Engineer: What is the target?

Analyst: A thioesterase from Verrucomicrobiota, or possibly one domain of it. The binder is a nanobody of 114 residues.

Engineer: The target sequence is: MSLLKNIHAKFTTILQVRPDDIDMNKHVHSSRYLDYVLAARFDQMERCYKMPMQSFLDIGLSWYIKTSHIEFIRPLKINDHFSVTTNIESFYNKGVKIEFEINRKENNKICSKGFMDCSLIDINSGRSITIPDDIKKLYEI

The starting design is: QVQLQESGGGLVQAGGSLRLSCAASGSLSSGYLAGWYRQAPGKQREFVAISLGERSRAAGSVKGRFTISRDNAKNTVYLQMNSLEPEDTAVYYCNVVRGGQEYWGQGTQVTVSA

Computed backbone of the complex, before any changes:
């Protein structure tokens, strides 16, 4: 029954803080967190879905972030390894909401969470399109 | 589990046409990305054409000459190759992505003689 089935799996990428990510407070600069989420999502697209961004570009489509929401709960610090876990929360007419959570690997504590709203863009027209059912079904894993 | 088998390759004179077929074992149903790639001797595999749902695209080098299509009732993906040139000589591979899995065929040889 569809009400009892989770059709959008969670996927995880492990990353490490680099020295150039650190601000004057010896914490990862807030601006870097979205970069971590994007890097993780690109890895997951290729590794988990087998649909890297190039596959979409090849059919004349591209994903674009419309909005994002990020909560900073605990700072990441130099040499931290952390996980970035994402999942599709929902598809809507011209977009997809992707949730994320960043946890420090050492102690499994949450450091950041939030979501991104992404649109599918036709490269030739520059306009967003309704996400085809064929694409939605590719993400049901 | 999906297995892909290409057919329709062979020797053809420049200016001629071929239609490659890629038959899938097992149900593809809906929600799959299909593509054709080729590899000439000593070169890297290169993109030829791709299809998802009703959308398709061909690489610039073959645009207007090659058309990808599919028949979901037969679980088959096609590549119609027109106005063939010697530079099109390569092994052609079928590719399908579905359900987080990527499948490749064994390839079919296309040889275009001058």

Where is the site?

Analyst: It centers on two largely helical stretches of the target, Cys48 to Leu61 and Asp134 to Ile141, which mix hydrophobic and charged side chains. Numbering is sequential along each chain and follows no antibody scheme. All structures and outcomes here are computed predictions, not measurements.

Engineer: Each step is compared with the working design, the best so far. What's your verdict on Gly31 to Glu in CDR1: a predicted help, a hindrance, or neither?

Analyst: A large hindrance. Gly31 makes a backbone hydrogen bond to the target's Asp134. Glu merely rests against Asp134 and Lys137, and the binder's Ser30 loses its bond to Lys137. An acid beside Asp134 probably unsettles the loop.

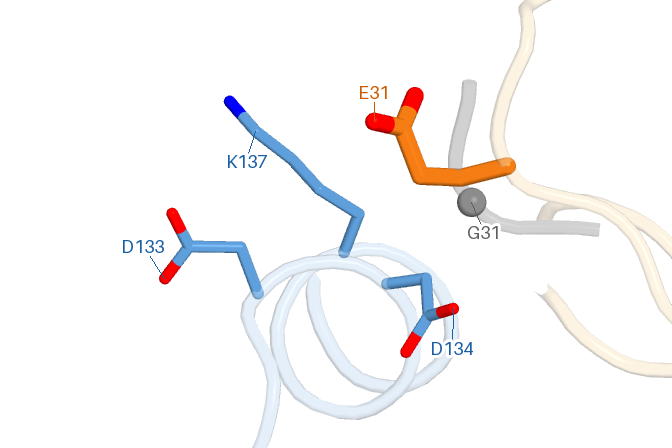
Gly31 to Glu near the target's Asp134 and Lys137, with the old side chain gray, the new one orange and target residues blue. These views use one predicted model apiece and draw its polar contacts as dashes; the text counts only contacts that most of the models share.

Engineer: What's the predicted effect of Leu52 to Pro in CDR2?

Analyst: Negative. Leu52 lies against the target's Ile59, Asp134, Ile135 and Leu138. Pro keeps only Leu138, and the binder sits differently. The short ring probably cannot cover this mostly hydrophobic patch.

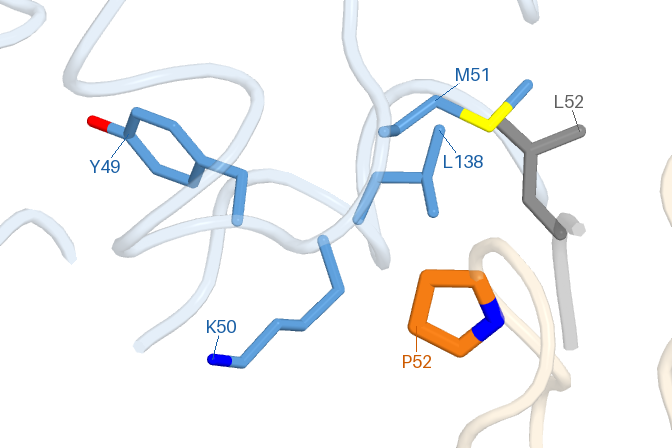
Leu52 to Pro near the target's Met51 and Leu138, with the old binder laid onto the new pose.

Engineer: Describe the change in predicted affinity from Arg57 to Asn in CDR2.

Analyst: It rises. Arg57 only leans on the target's Asp58. Asn keeps that contact and adds a hydrogen bond to the Asp58 backbone, the likely source of the gain. Asn57 enters the working design.

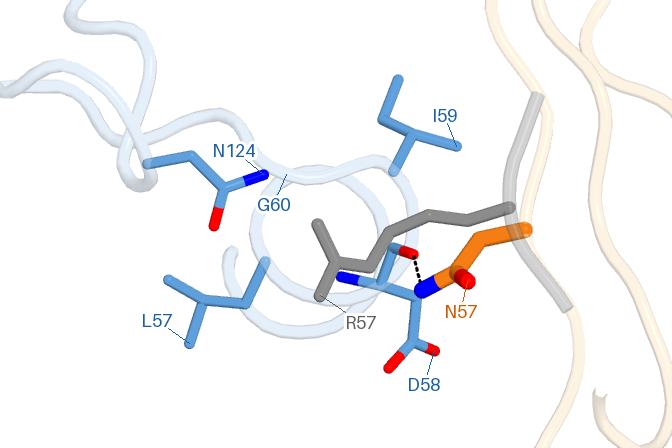
Arg57 to Asn near the target's Asp58 and Ile59.

Engineer: If we swap in Ser30 to Ala in CDR1, is the binder expected to hold on any differently?

Analyst: Not really. Without the hydroxyl, the hydrogen bond to the target's Lys137 goes, and Ala only grazes Asp134 and Lys137. That bond seems to be worth little by itself. Ser30 stays.

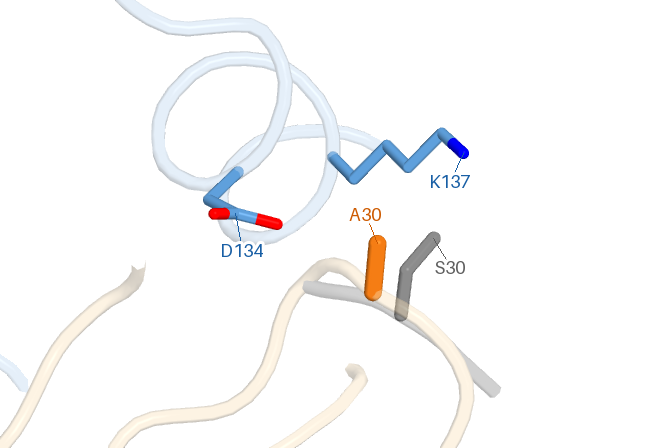
Ser30 to Ala near the target's Asp134 and Lys137.

Engineer: Is Glu102 to Met in CDR3 predicted to help, hinder, or neither?

Analyst: Neither, really. Both side chains lie against the target's Lys50, which suggests the contact needs no negative charge. Glu102 stays.

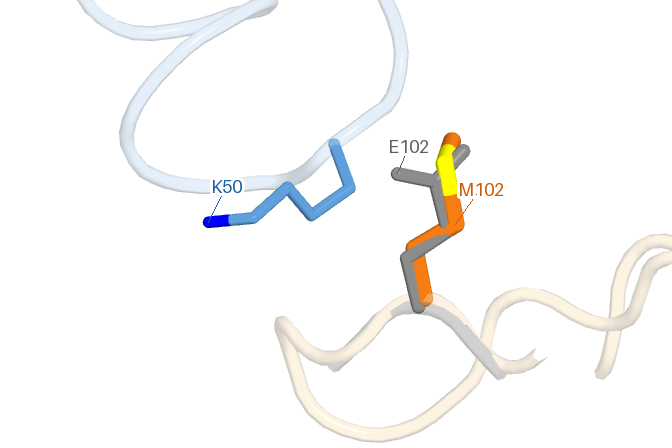
Glu102 to Met beside the target's Lys50.

Engineer: What's the modelled effect of Gly53 to Tyr in CDR2?

Analyst: Neutral. In the working design Gly53 hardly reaches the target's Asp134, while Tyr meets its Pro132. The binder's Ser30 gains a hydrogen bond to Asp134 as Gly31 loses one, so the changes may cancel.

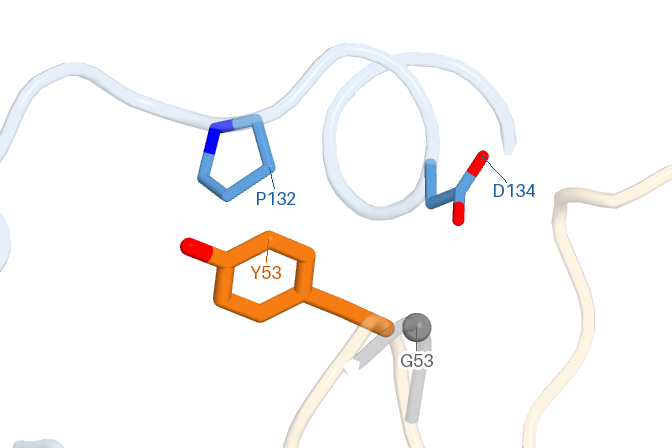
Gly53 to Tyr near the target's Pro132 and Asp134.

Engineer: How does predicted affinity change with Gly53 to Phe?

Analyst: It holds steady. Phe touches the target's Leu61, Pro132, Asp134 and Ile135, and the Asp134 bond again passes from the binder's Gly31 to Ser30. The contacts don't explain why wider coverage brings no gain. Gly53 stays.

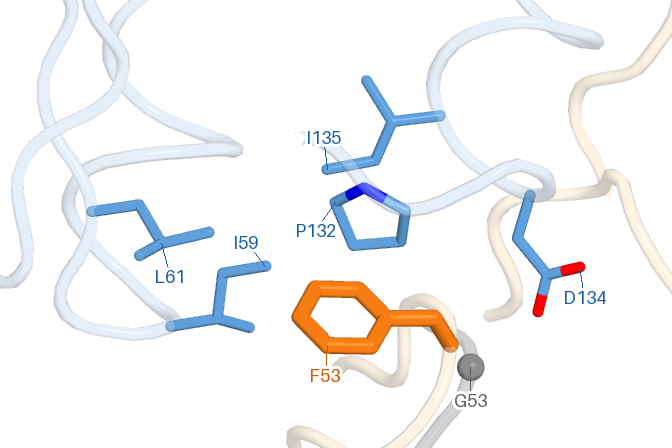
Gly53 to Phe near the target's Leu61, Pro132, Asp134 and Ile135.

Engineer: With Arg55 to Thr in CDR2, does the modelled grip differ?

Analyst: Yes, it weakens greatly. Arg55 lies along the target's Leu61 and forms a salt bridge with its Asp122. Thr does neither, touching Ile59 instead, while the binder's Leu52 loses Ile59 and Asn57 picks it up. Both reach and positive charge probably matter here.

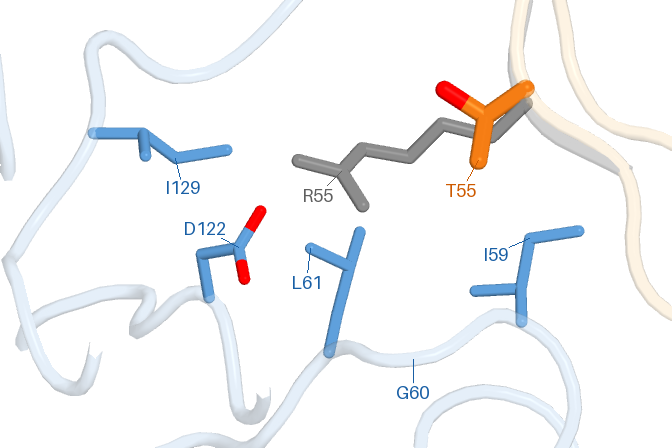
Arg55 to Thr near the target's Ile59, Leu61 and Asp122.

Engineer: Your verdict on Tyr32 to Pro in CDR1, going by the predictions?

Analyst: A hindrance. Either residue only brushes the target's Leu138, but the binder's Ser30 and Gly31 lose their hydrogen bonds to Lys137 and Asp134. Proline restricts the backbone, so it may bend its neighbors out of position.

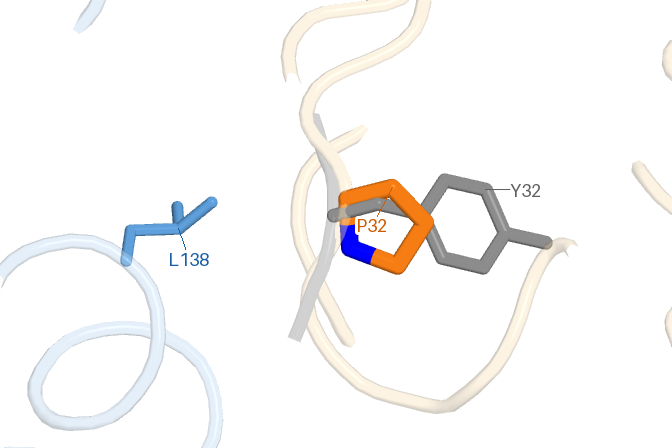
Tyr32 to Pro near the target's Leu138.

Engineer: In a word or two, what's the predicted effect of Gly100 to Glu in CDR3?

Analyst: Strongly negative. Gly100 skims the target's Cys48, Tyr49, Lys50 and Ile141. Glu presses against its Phe11 and Tyr49, where a charge is probably costly to bury. The binder's Leu33 gains contact with Met51, but Gly31 loses its bond to Asp134.

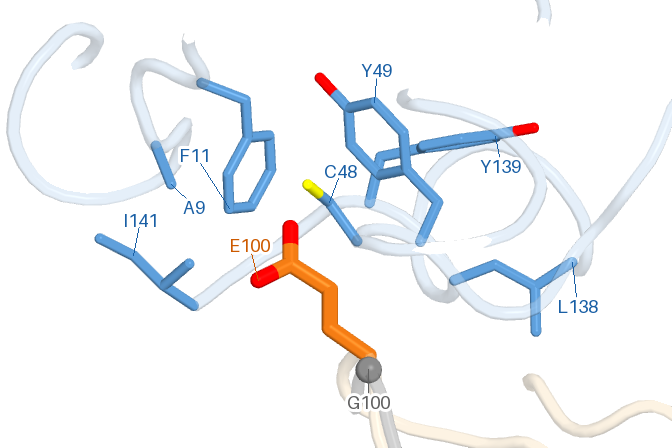
Gly100 to Glu near the target's Phe11 and Tyr49.

Engineer: Describe what Leu52 to Trp does to predicted affinity.

Analyst: It falls sharply, though the variant has no reliable pose, so its contacts are unknown. Leu fits among the target's Ile59, Asp134, Ile135 and Leu138, and Trp may be too bulky. Together with the Pro result, that suggests a narrow size preference.

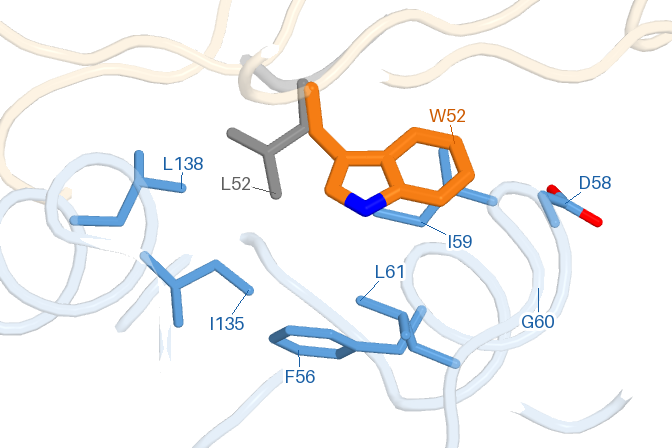
Leu52 to Trp near the target's Ile59, Ile135 and Leu138, with the variant laid onto the earlier design's pose.

Engineer: If we put in Leu33 to Lys in CDR1, is the hold expected to change?

Analyst: Yes, it holds on better. Leu33 scarcely meets the target's Ser55 and Leu138, whereas Lys lies against its Met51. The binder's Val97 also gains Met51 and Asn57 gains Ile59, while Ile50 loses Ser55 and Leu52 loses Ile59. Lysine's long, flexible chain may let the surfaces settle better, as no salt bridge appears. Lys33 is carried forward.

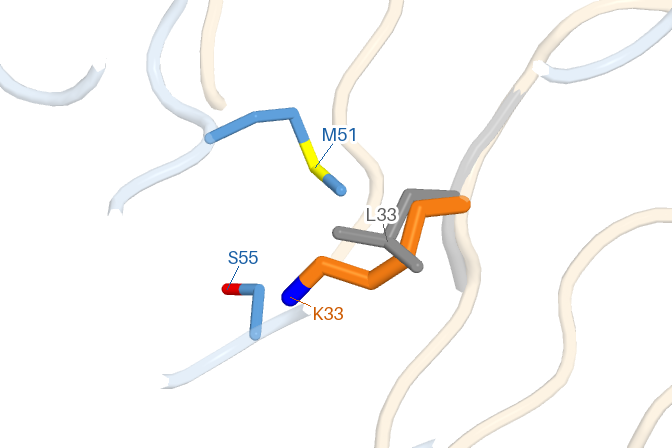
Leu33 to Lys near the target's Met51 and Ser55.

Engineer: And Lys33 to His: a predicted help, a hindrance, or neither?

Analyst: A hindrance. His keeps the target's Met51, adds Leu138 and hydrogen-bonds to the Lys50 backbone. But the binder's Gly31 loses its Asp134 bond and Ile50 leaves Asp58 and Ile59, as Ile50 and Leu52 pick up contacts around Ser55. The rigid ring may win local contacts at the expense of the wider fit.

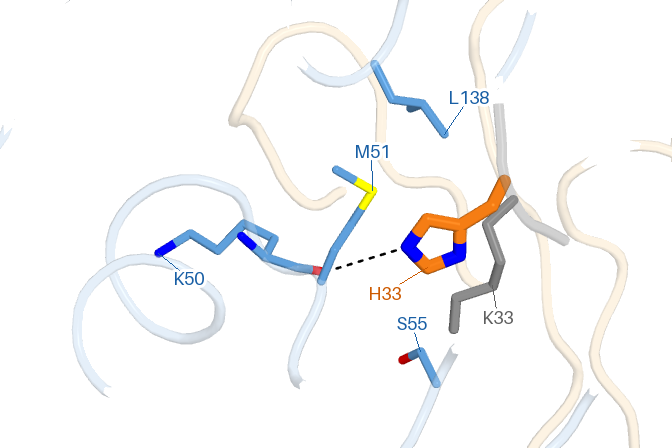
Lys33 to His near the target's Lys50, Met51 and Leu138.

Engineer: A verdict on the computed effect of Ser56 to Thr in CDR2?

Analyst: Neutral. Both only graze the target's Ile59, so the extra methyl group seems to have little to do. Ser56 stays.

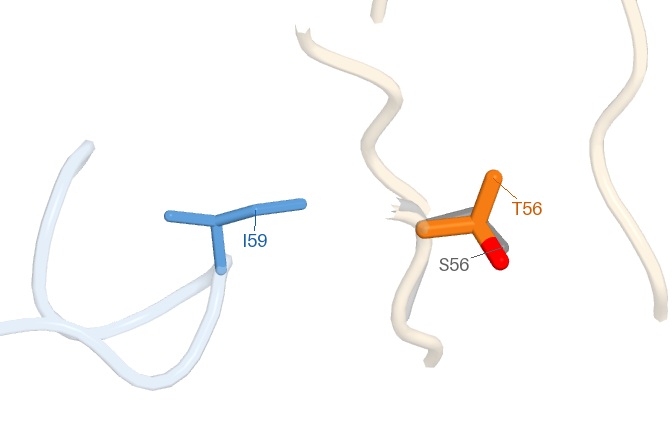
Ser56 to Thr near the target's Ile59.

Engineer: What happens to predicted affinity with Ser30 to Ile?

Analyst: It falls a long way. Ser30 bonds to the target's Lys137, while Ile makes no lasting contact. The binder's Gly31 loses Asp134, Leu52 loses Leu138 and Val97 loses Met51, though Tyr32 and Ile50 gain contacts. Since Ala gives up the Lys137 bond harmlessly, branched bulk is the likelier cause.

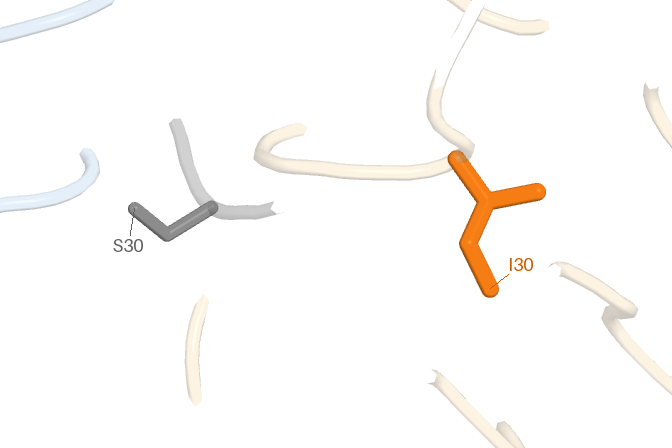
Ser30 to Ile, with the old binder laid onto the new pose and no target residue close enough to draw.

Engineer: With Gly100 to Phe, does the binder hold on differently in the model?

Analyst: Yes, it holds on better. Where Gly only skims the surface, Phe nestles against the target's Ala9, Phe11, Tyr49, Tyr139, Glu140 and Ile141. An uncharged ring plausibly suits these largely aromatic and hydrophobic surroundings in a way Glu does not. Phe100 joins the working design.

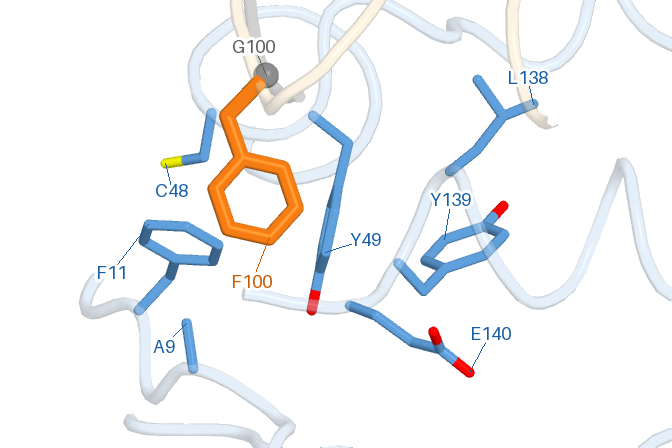
Gly100 to Phe near the target's Ala9, Phe11, Tyr49 and Tyr139.

Engineer: What's the predicted verdict on Gln101 to Glu in CDR3?

Analyst: Neither help nor hindrance. Both residues hardly reach the target's Lys50, so the new charge probably finds no close partner. The binder's Phe100 gains a backbone hydrogen bond to Lys50 without clear benefit. Gln101 stays.

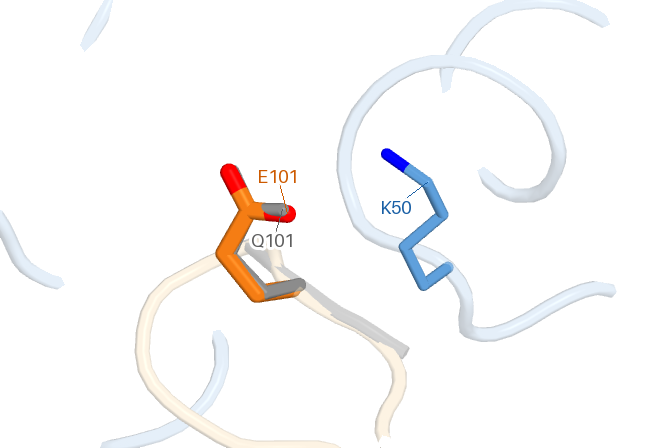
Gln101 to Glu near the target's Lys50.

Engineer: And the predicted effect of Asn57 to Arg?

Analyst: Neutral. Arg now matches Asn, bonding to the backbone of the target's Asp58 and touching its Ile59. In the starting design Arg lacks that bond, so the interaction seems to matter more than which residue supplies it. Asn57 stays.

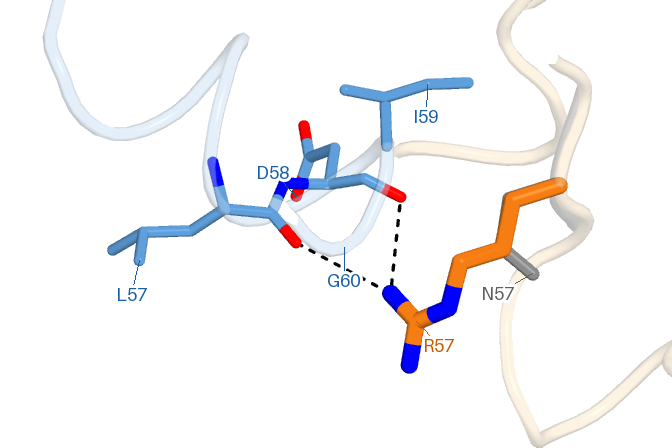
Asn57 to Arg near the target's Asp58 and Ile59.

Engineer: Which design comes out best overall?

Analyst: The one with three replacements: Arg57 to Asn, Leu33 to Lys and Gly100 to Phe. It is predicted to bind far better than the start, with a confidently modelled interface.

Its sequence is: QVQLQESGGGLVQAGGSLRLSCAASGSLSSGYKAGWYRQAPGKQREFVAISLGERSNAAGSVKGRFTISRDNAKNTVYLQMNSLEPEDTAVYYCNVVRGFQEYWGQGTQVTVSA

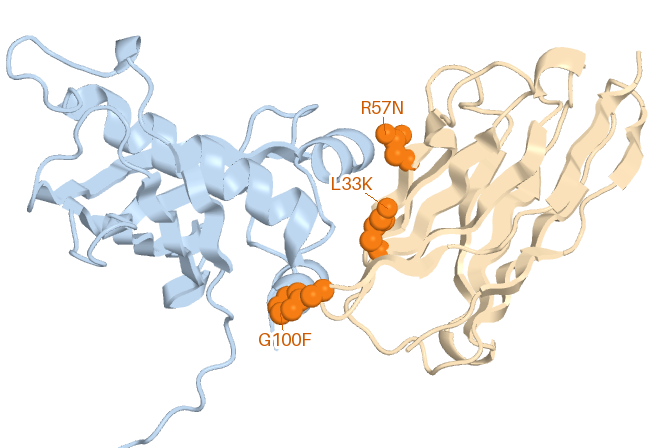
The final complex, with the target pale blue, the binder pale orange and side chains that differ from the start as orange spheres.

Engineer: So what does this target want from a binder?

Analyst: In CDR2, the predictions favor a medium-sized hydrophobic residue such as Leu52 against the target's Ile135 and Leu138, the long, positive Arg55 reaching its Asp122, and a hydrogen-bond donor at 57 for its Asp58 backbone. The binder's Phe47 and Ile50 also rest on Asp58, though neither is varied.

In CDR1 they favor a small residue at 30, Gly31 beside the target's Asp134, and the flexible Lys33 against its Met51. In CDR3 they favor an aromatic ring at 100, among the target's Phe11, Tyr49 and Tyr139. The replacements tried at binder positions 53, 56, 101 and 102 make little difference.

They disfavor Glu at binder positions 31 and 100, Pro at 32 and 52, Trp at 52, Ile at 30, His in place of Lys33, and trading Arg55 for a short, neutral side chain. Added contacts alone are a poor guide, since a replacement can gain them locally while disturbing the fit elsewhere.